# Supplementary Note: Stepwise Redesign of a Nanobody Against a TlpA Family Disulfide Reductase

The target was the TlpA family protein disulfide reductase from *Taibaiella*, and the binder was a nanobody. Residues are numbered sequentially along each chain as shown, not by an antibody scheme.

Target sequence: MKKLCFLVFVFSLLAAGSSRAQNIASYAADDLNKRTSGKDTIYIVNFWATWCIPCVKELPAFNKVQEAYKDRPVKVILVSFDFKEQYPDKLSAWVRKKQLKPEVAWFNETNPTLYIPKLAPEWEGGLPATILINNTTGERLVKAKEITFEELKTWIDKQL

Starting binder sequence: QVQLVESGGGLAKPGGSLRLSCVATGTRLFVFRLGWYRQAPGKDRELVAEISVLGKTNYADSVKGRFTISRDDAKNAVYLQMSDLKSEDTAVYYCNIRNDGPPPGKDDEYDYWGQGTRVTVSS

Predicted structure:
């Protein structure tokens, strides 16, 4: 009698815990803000989509940052604006095919008037965009256009 | 592939109204500045109206008070409500998407156009 109750309870807890551990997390604006709130880490947050030609052209720069700073307190997060129907399976396959190394998240927002003030009020909403964050100094920079590896490196090195 | 499909053009009388629609596929409109342009025979294409990501509008002087641009990001669509139509409004109307980019450094990296819808205002 005791063994049957324990098995059912343990199995449902493990299933609930495991269901949220996916390759690509789904973030609302508040989730992204919480993810990037660390004070001992420099955050490089890039907004992109697979259908955004200039976004895709700049992605290699973020792979380079991930490699160049792999042993430093620098975190790159690639936040996808792809369609809900492509999340998670098609987006995950695309990310693997392109060998994107940084963390990828899917952005679960569709109303810029609600999410832009939460993320970066100076951002006018277009893609590509990159938010550079140092919570220790309070420095933030929003680059609302393509960004190069050299621009990223220059900003990061000033923070370290 | 990105596609923009205009509809709602046609023949109107002076003082009449038309509503143009543009529906996008292969992209998400809510991250772009949206616009309506027009080209009359023998003239250059000109801005009619535009609406930013955050909903700020800009109109050509010739259409202020008569035309209204709007966006429905849930339907992936942009509209032009045209009222008090005049013969000089006769043109092919094109919808456009573009980045909210910096001023004229001429970086038009993402700039898509529809095929156009004809509006004719006959006296």
């Amino acid at each position: 009698m005791k063994k049957l109750c324990f098995l059912v309870f343990v199995f449902s807890l493990l299933a609930a815990g495991s269901s949220r551990a996916q390759n690509i997390a789904s973030y609302a604006a508040d989730d992204l803000n919480k993810r990037t709130s660390g004070k001992d880490t420099i955050y490089i947050v890039n907004f992109w989509a697979t259908w955004c030609i200039p976004c895709v052209k700049e992605l290699p720069a973020f792979n380079k940052v991930q490699e160049a700073y792999k042993d430093r307190p620098v975190k790159v997060i690639l936040v996808s604006f792809d369609f809900k129907e492509q999340y998670p399976d098609k987006l995950s396959a695309w990310v693997r095919k392109k060998q994107l190394k940084p963390e990828v998240a899917w952005f679960n927002e569709t109303n810029p008037t609600l999410y832009i003030p939460k993320l970066a009020p100076e951002w006018e909403g277009g893609l590509p965009a990159t938010i550079l964050i140092n919570n220790t100094t309070g420095e933030r920079l929003v680059k609302a256009k393509e960004i190069t590896f050299e621009e990223l490196k220059t900003w990061i090195d000033k923070q370290l | 592939q990105v596609q923009l499909v205009e509809s709602g053009g046609g023949l109107a009388k002076p003082g009449g109204s038309l509503r143009l629609s543009c529906v996008a596929t292969g992209t998400r409109l809510f991250v772009f500045r949206l616009g309506w342009y027009r080209q009359a025979p023998g003239k250059d294409r000109e801005l009619v109206a535009e609406i930013s990501v955050l909903g700020k509008t800009n109109y050509a002087d010739s259409v202020k008070g008569r035309f209204t641009i709007s966006r429905d990001d849930a339907k992936n669509a942009v509209y032009l409500q045209m009222s008090d139509l005049k013969s000089e409004d006769t043109a092919v109307y094109y919808c456009n998407i573009r980045n909210d980019g910096p001023p004229p450094g001429k970086d038009d990296e993402y700039d898509y156009w529809g095929q156009g819808t004809r509006v004719t205002v006959s006296s």

Every structure and every effect on binding described here came from a structure prediction model; none was measured in a laboratory.

## 1. L54→P

The first parent was the starting design. Its L54, in CDR2, rested against P112, T113 and I116 of the target, an apolar contact for a branched aliphatic side chain. The single swap put proline there.

Predicted verdict for the L54→P variant: a severely impaired binder. The parent was kept. The model gave no dependable placement for P54, so there were no new contacts to interpret. Proline is smaller than leucine and stiffens the backbone, and either property may have cost the loop its fit.

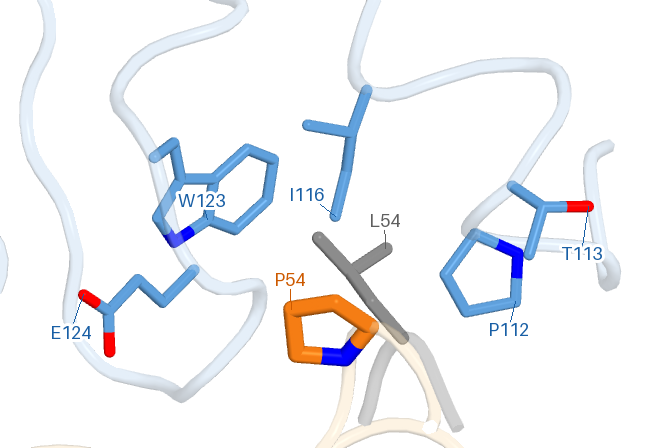
L54→P laid onto the earlier design's pose, with the old side chain in gray, the new one in orange and target residues, including P112, T113 and I116, in blue. Only one of the repeated predictions is pictured each time, with dashes for its possible hydrogen bonds; only those that persist from model to model count as bonds in the text.

## 2. V31→Y with V53→N

This round changed two loops of the same parent. In CDR1, V31 touched W51, F81 and L127 of the target; in CDR2, V53 sat against the target's P112 and G125. Tyrosine replaced the first valine and asparagine the second.

Relative to the parent, the pair was predicted to weaken the association with the target greatly, and neither swap was carried forward. Neither new side chain was placed reliably. Both swaps brought polar groups to positions that had made apolar contacts, which may have been unfavorable, but the round could not say which one mattered more.

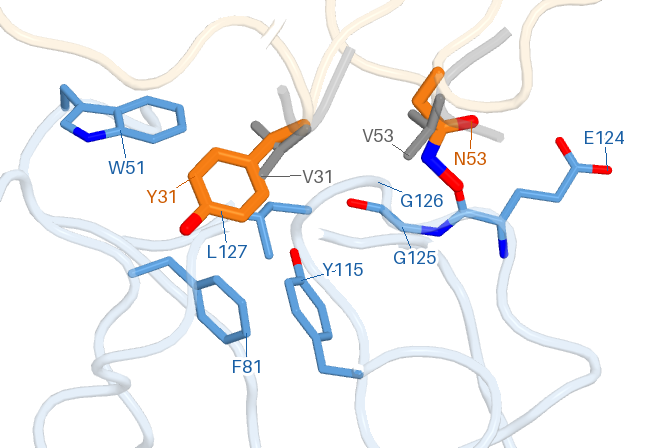
V31→Y and V53→N, shown with target residues including W51, F81, G125 and L127.

## 3. F30→W with L54→Y

F30, in CDR1, lay against the target's F81, T110, P112 and Y115. It became tryptophan, while L54, the CDR2 residue beside P112, T113 and I116, became tyrosine. Both swaps installed larger aromatic side chains.

Engagement of the target by this variant waned sharply in the model, and the parent stayed in place. No trustworthy position emerged for W30 or Y54. The added bulk may have been too much for one or both sites, though the two contributions could not be separated.

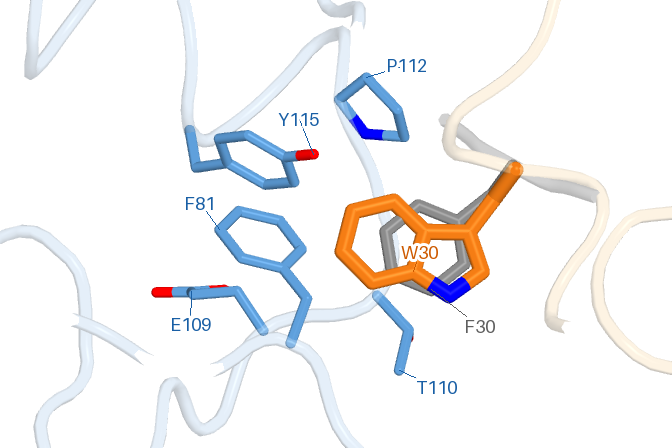
F30→W laid onto the earlier design's pose, near target residues F81, T110, P112 and Y115.

## 4. F30→I with V31→F

Two neighboring CDR1 residues changed here. F30, with its contacts to F81, T110, P112 and Y115 of the target, became isoleucine. V31, which touched W51, F81 and L127, became phenylalanine. The aromatic ring thus moved one position along the loop.

On our reading of the predictions, the pair was a large loss for binding, and the parent was retained. The model did not settle on a pose for either residue. Both new side chains were still apolar, so polarity does not account for the result; a mismatch in size is possible, at either position or both.

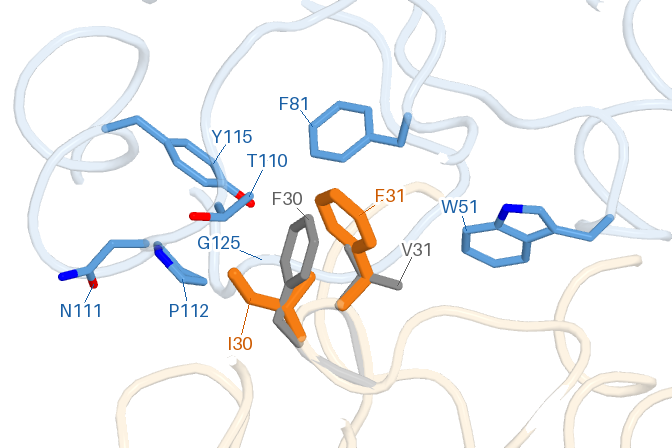
F30→I and V31→F laid onto the earlier design's pose, with target residues including W51, F81, P112 and Y115.

## 5. F30→V with D111→S

F30 was changed again, this time to valine, which is smaller and has no ring. The second swap, D111→S in CDR3, replaced an acidic residue that had no steady contact with the target.

Predicted verdict for the F30→V, D111→S variant: an improved binder. Both swaps were carried forward, and this design became the parent. V30 kept the contacts with the target's F81 and P112 but not those with T110 and Y115. S111, like the aspartate before it, made no steady contact, and the hydrogen bond from the R28 side chain to the backbone of the target's D82 disappeared. The contacts therefore do not explain the gain, and it cannot be assigned to either swap.

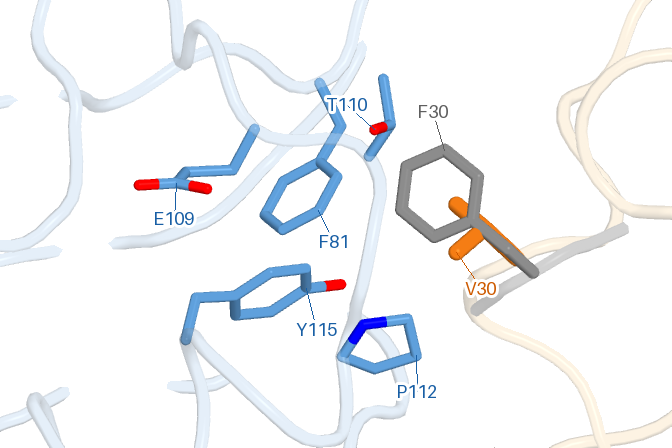
F30→V, shown with target residues F81, E109, T110, P112 and Y115.

## 6. V31→F with D100→E

V31 still touched W51, F81 and L127 of the target. It became phenylalanine. In CDR3, D100 sat near the target's E124, placing two negative charges close together; it became glutamate, which is one carbon longer and equally acidic.

Relative to the parent, this pair was predicted to weaken the association with the target by a large margin, and it was dropped. F31 kept all three of the valine's contacts. E100 gained a contact with G126 but remained beside E124, while T27 in the binder lost its contact with W51. The unrelieved charge repulsion was probably unhelpful, but it was already present in the parent and cannot alone explain the drop.

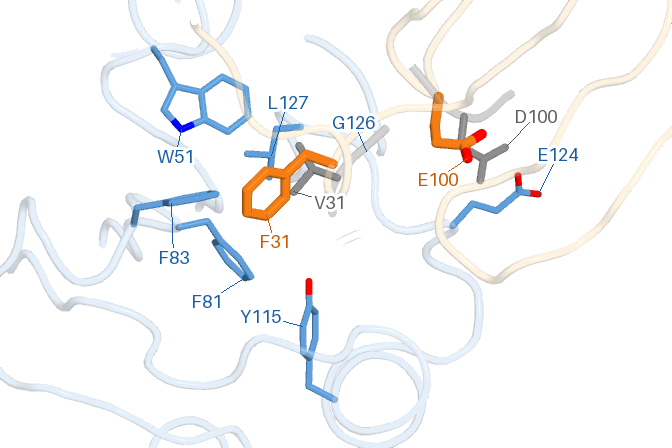
V31→F and D100→E, with target residues including W51, F81, E124, G126 and L127.

## 7. G26→A with F32→N

Both swaps fell in CDR1. G26 made only marginal contact with the target's W51 and F83, and it became alanine. F32 lay against W51, one aromatic residue beside another, and it became asparagine.

Engagement of the target by this variant waned markedly in the model, leaving the parent unchanged. Neither new residue had a reliable placement. Asparagine cannot replace the apolar, aromatic surface that phenylalanine offered W51, which is a plausible part of the loss; the share due to G26→A is unknown.

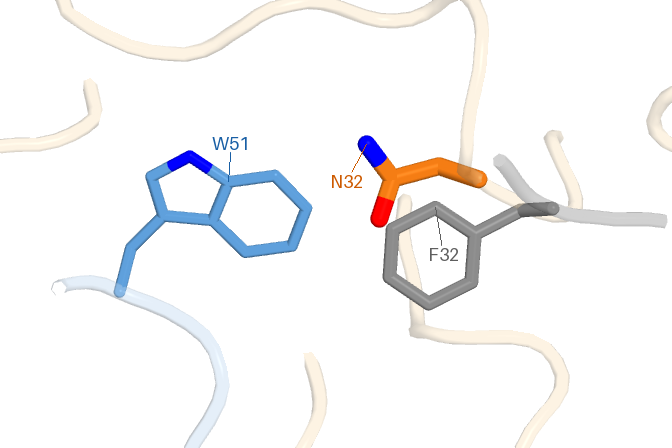
F32→N, shown with target residue W51.

## 8. V31→A with V53→I

V31, the CDR1 residue touching W51, F81 and L127 of the target, was cut back to alanine. V53, in CDR2 against P112 and G125, was extended to isoleucine.

On our reading of the predictions, the pair was a loss for binding, and the parent stood. I53 made the same contacts as the valine before it. A31 still reached W51 and L127 but no longer F81. The smaller side chain probably filled less of the apolar space, although a cost from isoleucine could not be excluded.

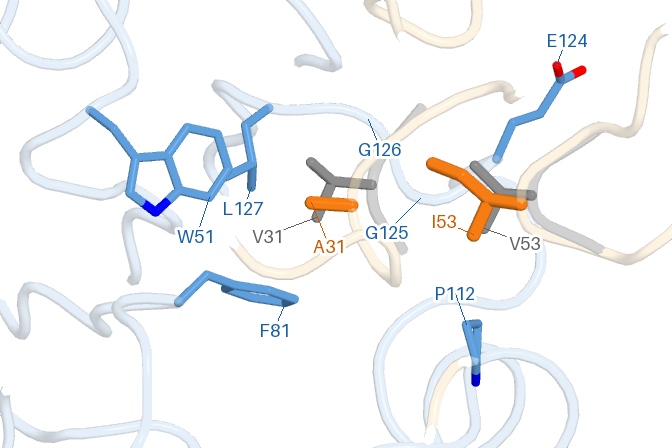
V31→A and V53→I, with target residues including W51, F81, P112, G125 and L127.

## 9. L54→F

L54 was changed on its own, to phenylalanine. The leucine had been resting against the target's P112, T113 and I116. The new residue was also apolar, but larger, flat and aromatic.

Predicted verdict for the L54→F variant: a severely impaired binder. The parent kept its leucine. F54 could not be placed with any assurance. Since apolar character was preserved, the likelier problem was the size or shape of the ring.

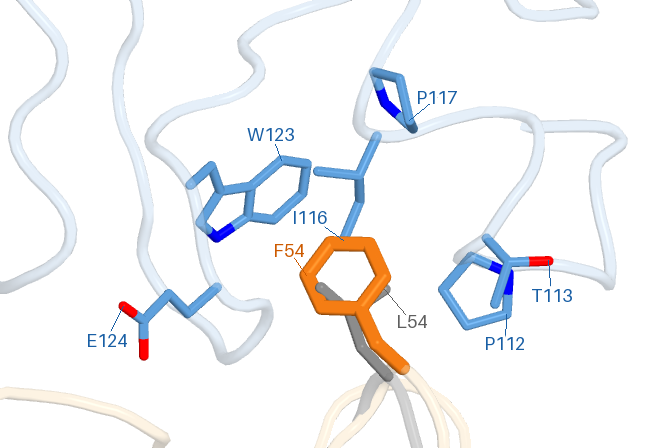
L54→F, with target residues including P112, T113 and I116.

## 10. V30→I with D100→P

V30, which touched F81 and P112 of the target, gained one carbon by becoming isoleucine. D100, the CDR3 residue facing E124 with like charge, became proline, which is uncharged and rigid.

Relative to the parent, the pair was predicted to strengthen the association with the target greatly. Both swaps were carried forward in a new parent. I30 touched T110 and P112, while P100 lay against E124 and G126. Two other contacts faded: F32 with W51, and a salt bridge between the binder's E109 and the target's K57. Removing the negative charge opposite E124 is a likely source of benefit, but the round did not separate it from the change at position 30.

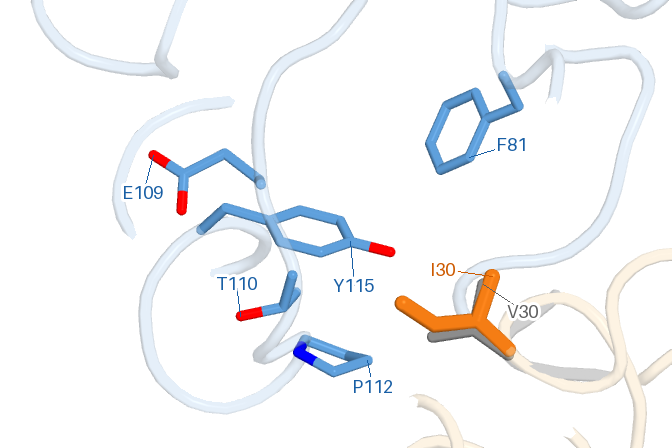
V30→I, shown with target residues F81, E109, T110, P112 and Y115.

## 11. G26→P

G26, at the start of CDR1, made only a marginal contact with the target's W51. The single swap replaced this most flexible of residues with the most constrained one.

Engagement of the target by the G26→P variant waned severely in the model, and the parent was kept. P26 itself only grazed F83. Nearby, R28 gave up its contact with W51 and its side-chain hydrogen bond to the backbone of F81, forming bonds to the backbones of the target's F107 and E109 instead, while F32 regained W51. Proline's rigidity may have forced this rearrangement of the loop.

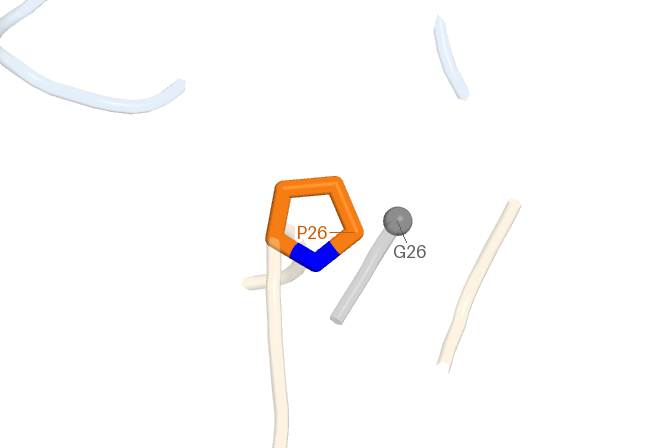
G26→P in CDR1, with no target residue close enough to be drawn.

## 12. V53→M

V53, still against the target's P112 and G125, was replaced on its own by methionine, a longer and more flexible apolar side chain.

On our reading of the predictions, V53→M was a loss for binding, and valine stayed. M53 kept both contacts and added E124, and R28 gained a side-chain hydrogen bond to the backbone of the target's E109. However, I30 lost T110 and L54 lost P112. The longer side chain may have disturbed its neighbors' fit, outweighing its own extra contact.

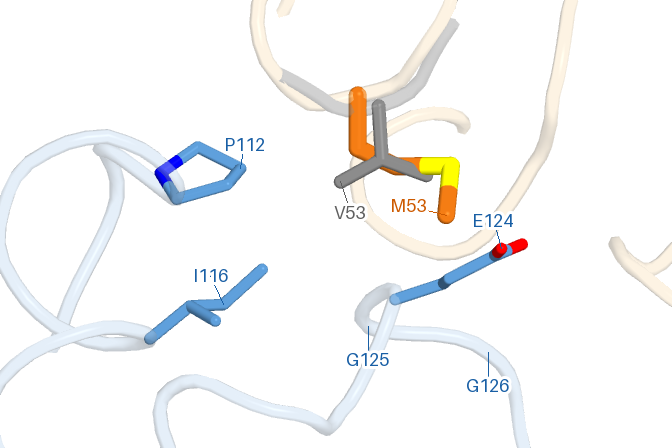
V53→M, with target residues P112, I116, E124, G125 and G126.

## 13. I30→M with V31→A

I30, in contact with T110 and P112 of the target, became methionine. Its neighbor V31, touching W51, F81 and L127, became alanine.

Predicted verdict for the I30→M, V31→A variant: a severely impaired binder. The parent did not change. M30 touched more of the target than isoleucine had, reaching F81, E109, T110, P112 and Y115, and F32 again met W51. A31 kept F81 and L127 but lost W51. That single lost contact seems too small to explain the scale of the drop, and the contacts offer no better reason.

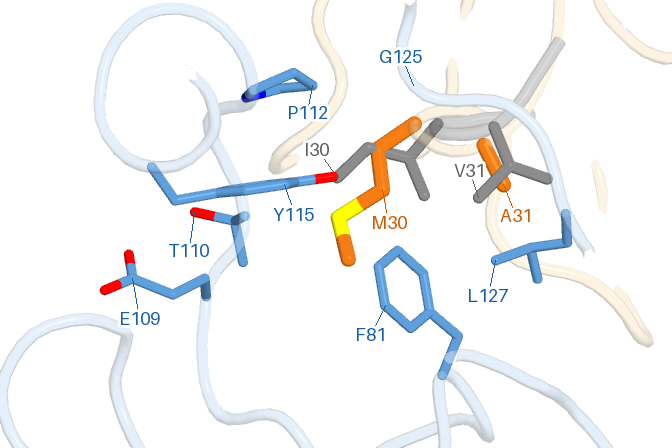
I30→M and V31→A, with target residues including F81, T110, P112, Y115 and L127.

## 14. V53→L with G101→T

V53, beside P112 and G125 of the target, became leucine. In CDR3, G101 made a hydrogen bond through its own backbone to the target's E124, and it became threonine.

Relative to the parent, the pair was predicted to weaken the association with the target, and neither swap was kept. L53 held G125 but lost P112. T101 lay against E124, without the backbone hydrogen bond. Both losses fit the result, and their shares remain unknown.

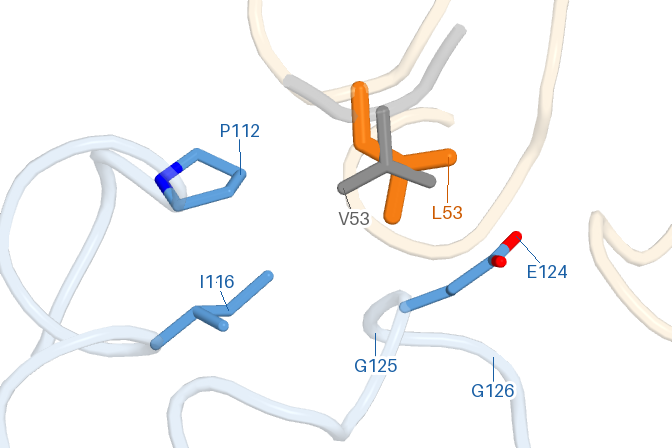
V53→L, with target residues P112, I116, E124, G125 and G126.

## 15. G26→V with F32→L

In this CDR1 pair, G26 became valine and F32 became leucine. In the parent, both residues made only slight contact with the target's W51.

Engagement of the target by this variant waned heavily in the model, so the parent remained. Neither V26 nor L32 was placed reliably. Valine's branched side chain may have been too bulky where glycine had been, but the loss of the aromatic ring at position 32 could also have contributed.

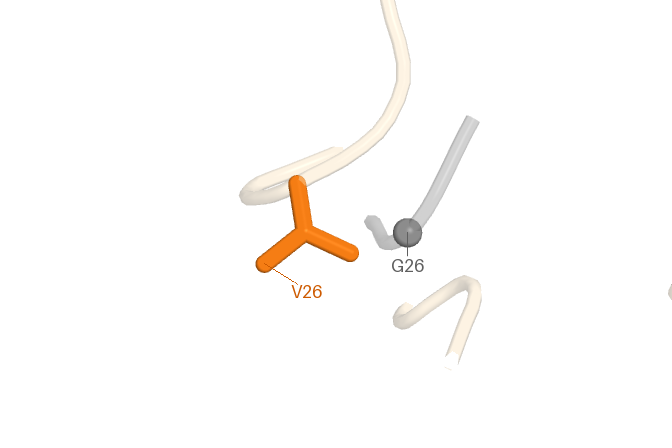
G26→V in CDR1, with no target residue close enough to be drawn.

## 16. G26→S

Here G26 changed alone, to serine, a small polar residue. The glycine's only contact was still its slight one with the target's W51.

On our reading of the predictions, G26→S was a non-event for binding, and the parent kept its glycine. S26 made faint contact with W51 and F83, and F32 moved back against W51. Serine's small size probably let the loop keep its course.

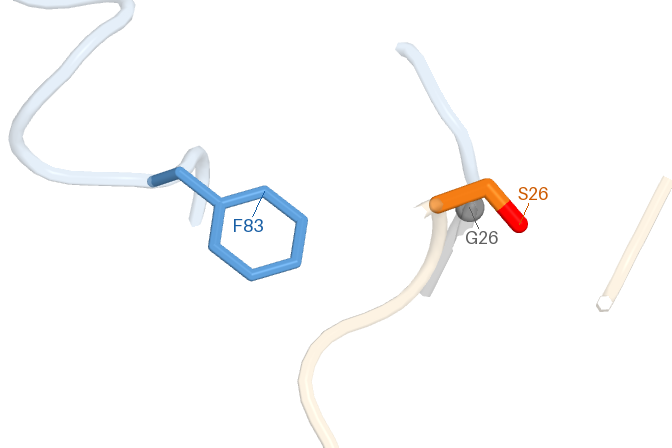
G26→S, shown with target residue F83.

## 17. N99→R

N99, in CDR3, made only light contact with the target's G126 and L127. The single swap replaced this neutral side chain with a long, positively charged one.

Predicted verdict for the N99→R variant: an improved binder. The swap was carried forward. R99 lay against the target's P54 and formed a salt bridge with its E146, while the binder's Y110 gained a contact with C52. The new pairing of opposite charges is the likeliest reason for the gain.

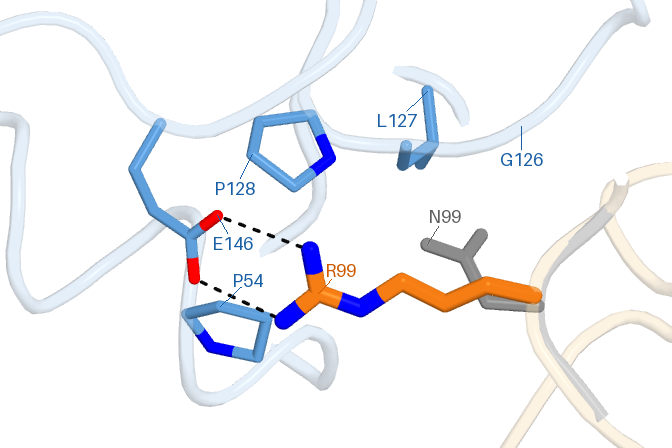
N99→R, with target residues P54, G126, L127, P128 and E146.

## The overall best design

The design from round 17 was the best of the series. It differed from the start by F30→I, N99→R, D100→P and D111→S, and was predicted to bind far better, with a confidently modelled interface.

Final binder sequence: QVQLVESGGGLAKPGGSLRLSCVATGTRLIVFRLGWYRQAPGKDRELVAEISVLGKTNYADSVKGRFTISRDDAKNAVYLQMSDLKSEDTAVYYCNIRRPGPPPGKDDEYSYWGQGTRVTVSS

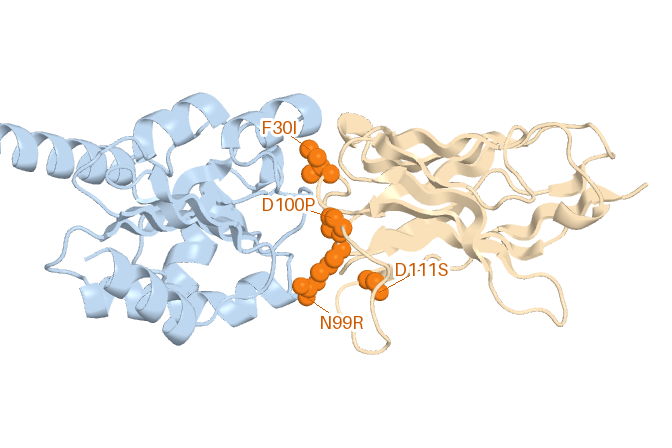
The whole final complex, with the target in pale blue, the binder in pale orange and the side chains that differ from the start as orange spheres.

## What this target wants from a binder

The predictions favor an apolar core flanked by well-placed charge. In CDR2, L54 against P112, T113 and I116 looked least replaceable: proline and phenylalanine each failed alone, and tyrosine failed in a pair. Valine was also preferred at 53. Methionine was worse alone, and asparagine, isoleucine and leucine appeared only in losing pairs.

In CDR1, position 30 favored a medium-sized aliphatic residue facing F81, T110 and P112. Valine and then isoleucine appeared in improved designs, though always with a partner swap, and isoleucine had also been part of a losing pair. V31, against W51, F81 and L127, was never bettered by tyrosine, phenylalanine or alanine, but none was tested alone. Position 26 accepted serine but not proline; alanine and valine there lost only alongside changes to F32, so keeping that residue small and F32 aromatic is the cautious choice. R28 adds contacts with W51 and F83 and a hydrogen bond to the backbone of F81.

In CDR3, the predictions favor a positive charge at 99 to meet E146, and an uncharged residue at 100, where an acid would face E124. Proline suited position 100, though its effect was never isolated. G101 is best left alone for its backbone hydrogen bond to E124, with the caveat that threonine was tried only in a pair. The binder's E109 can pair with K57, and Y110 covers C52 and P54.

The main things to avoid are extra bulk at 54, proline at 26 or 54, and negative charge near E124. More contacts did not reliably mean a better prediction.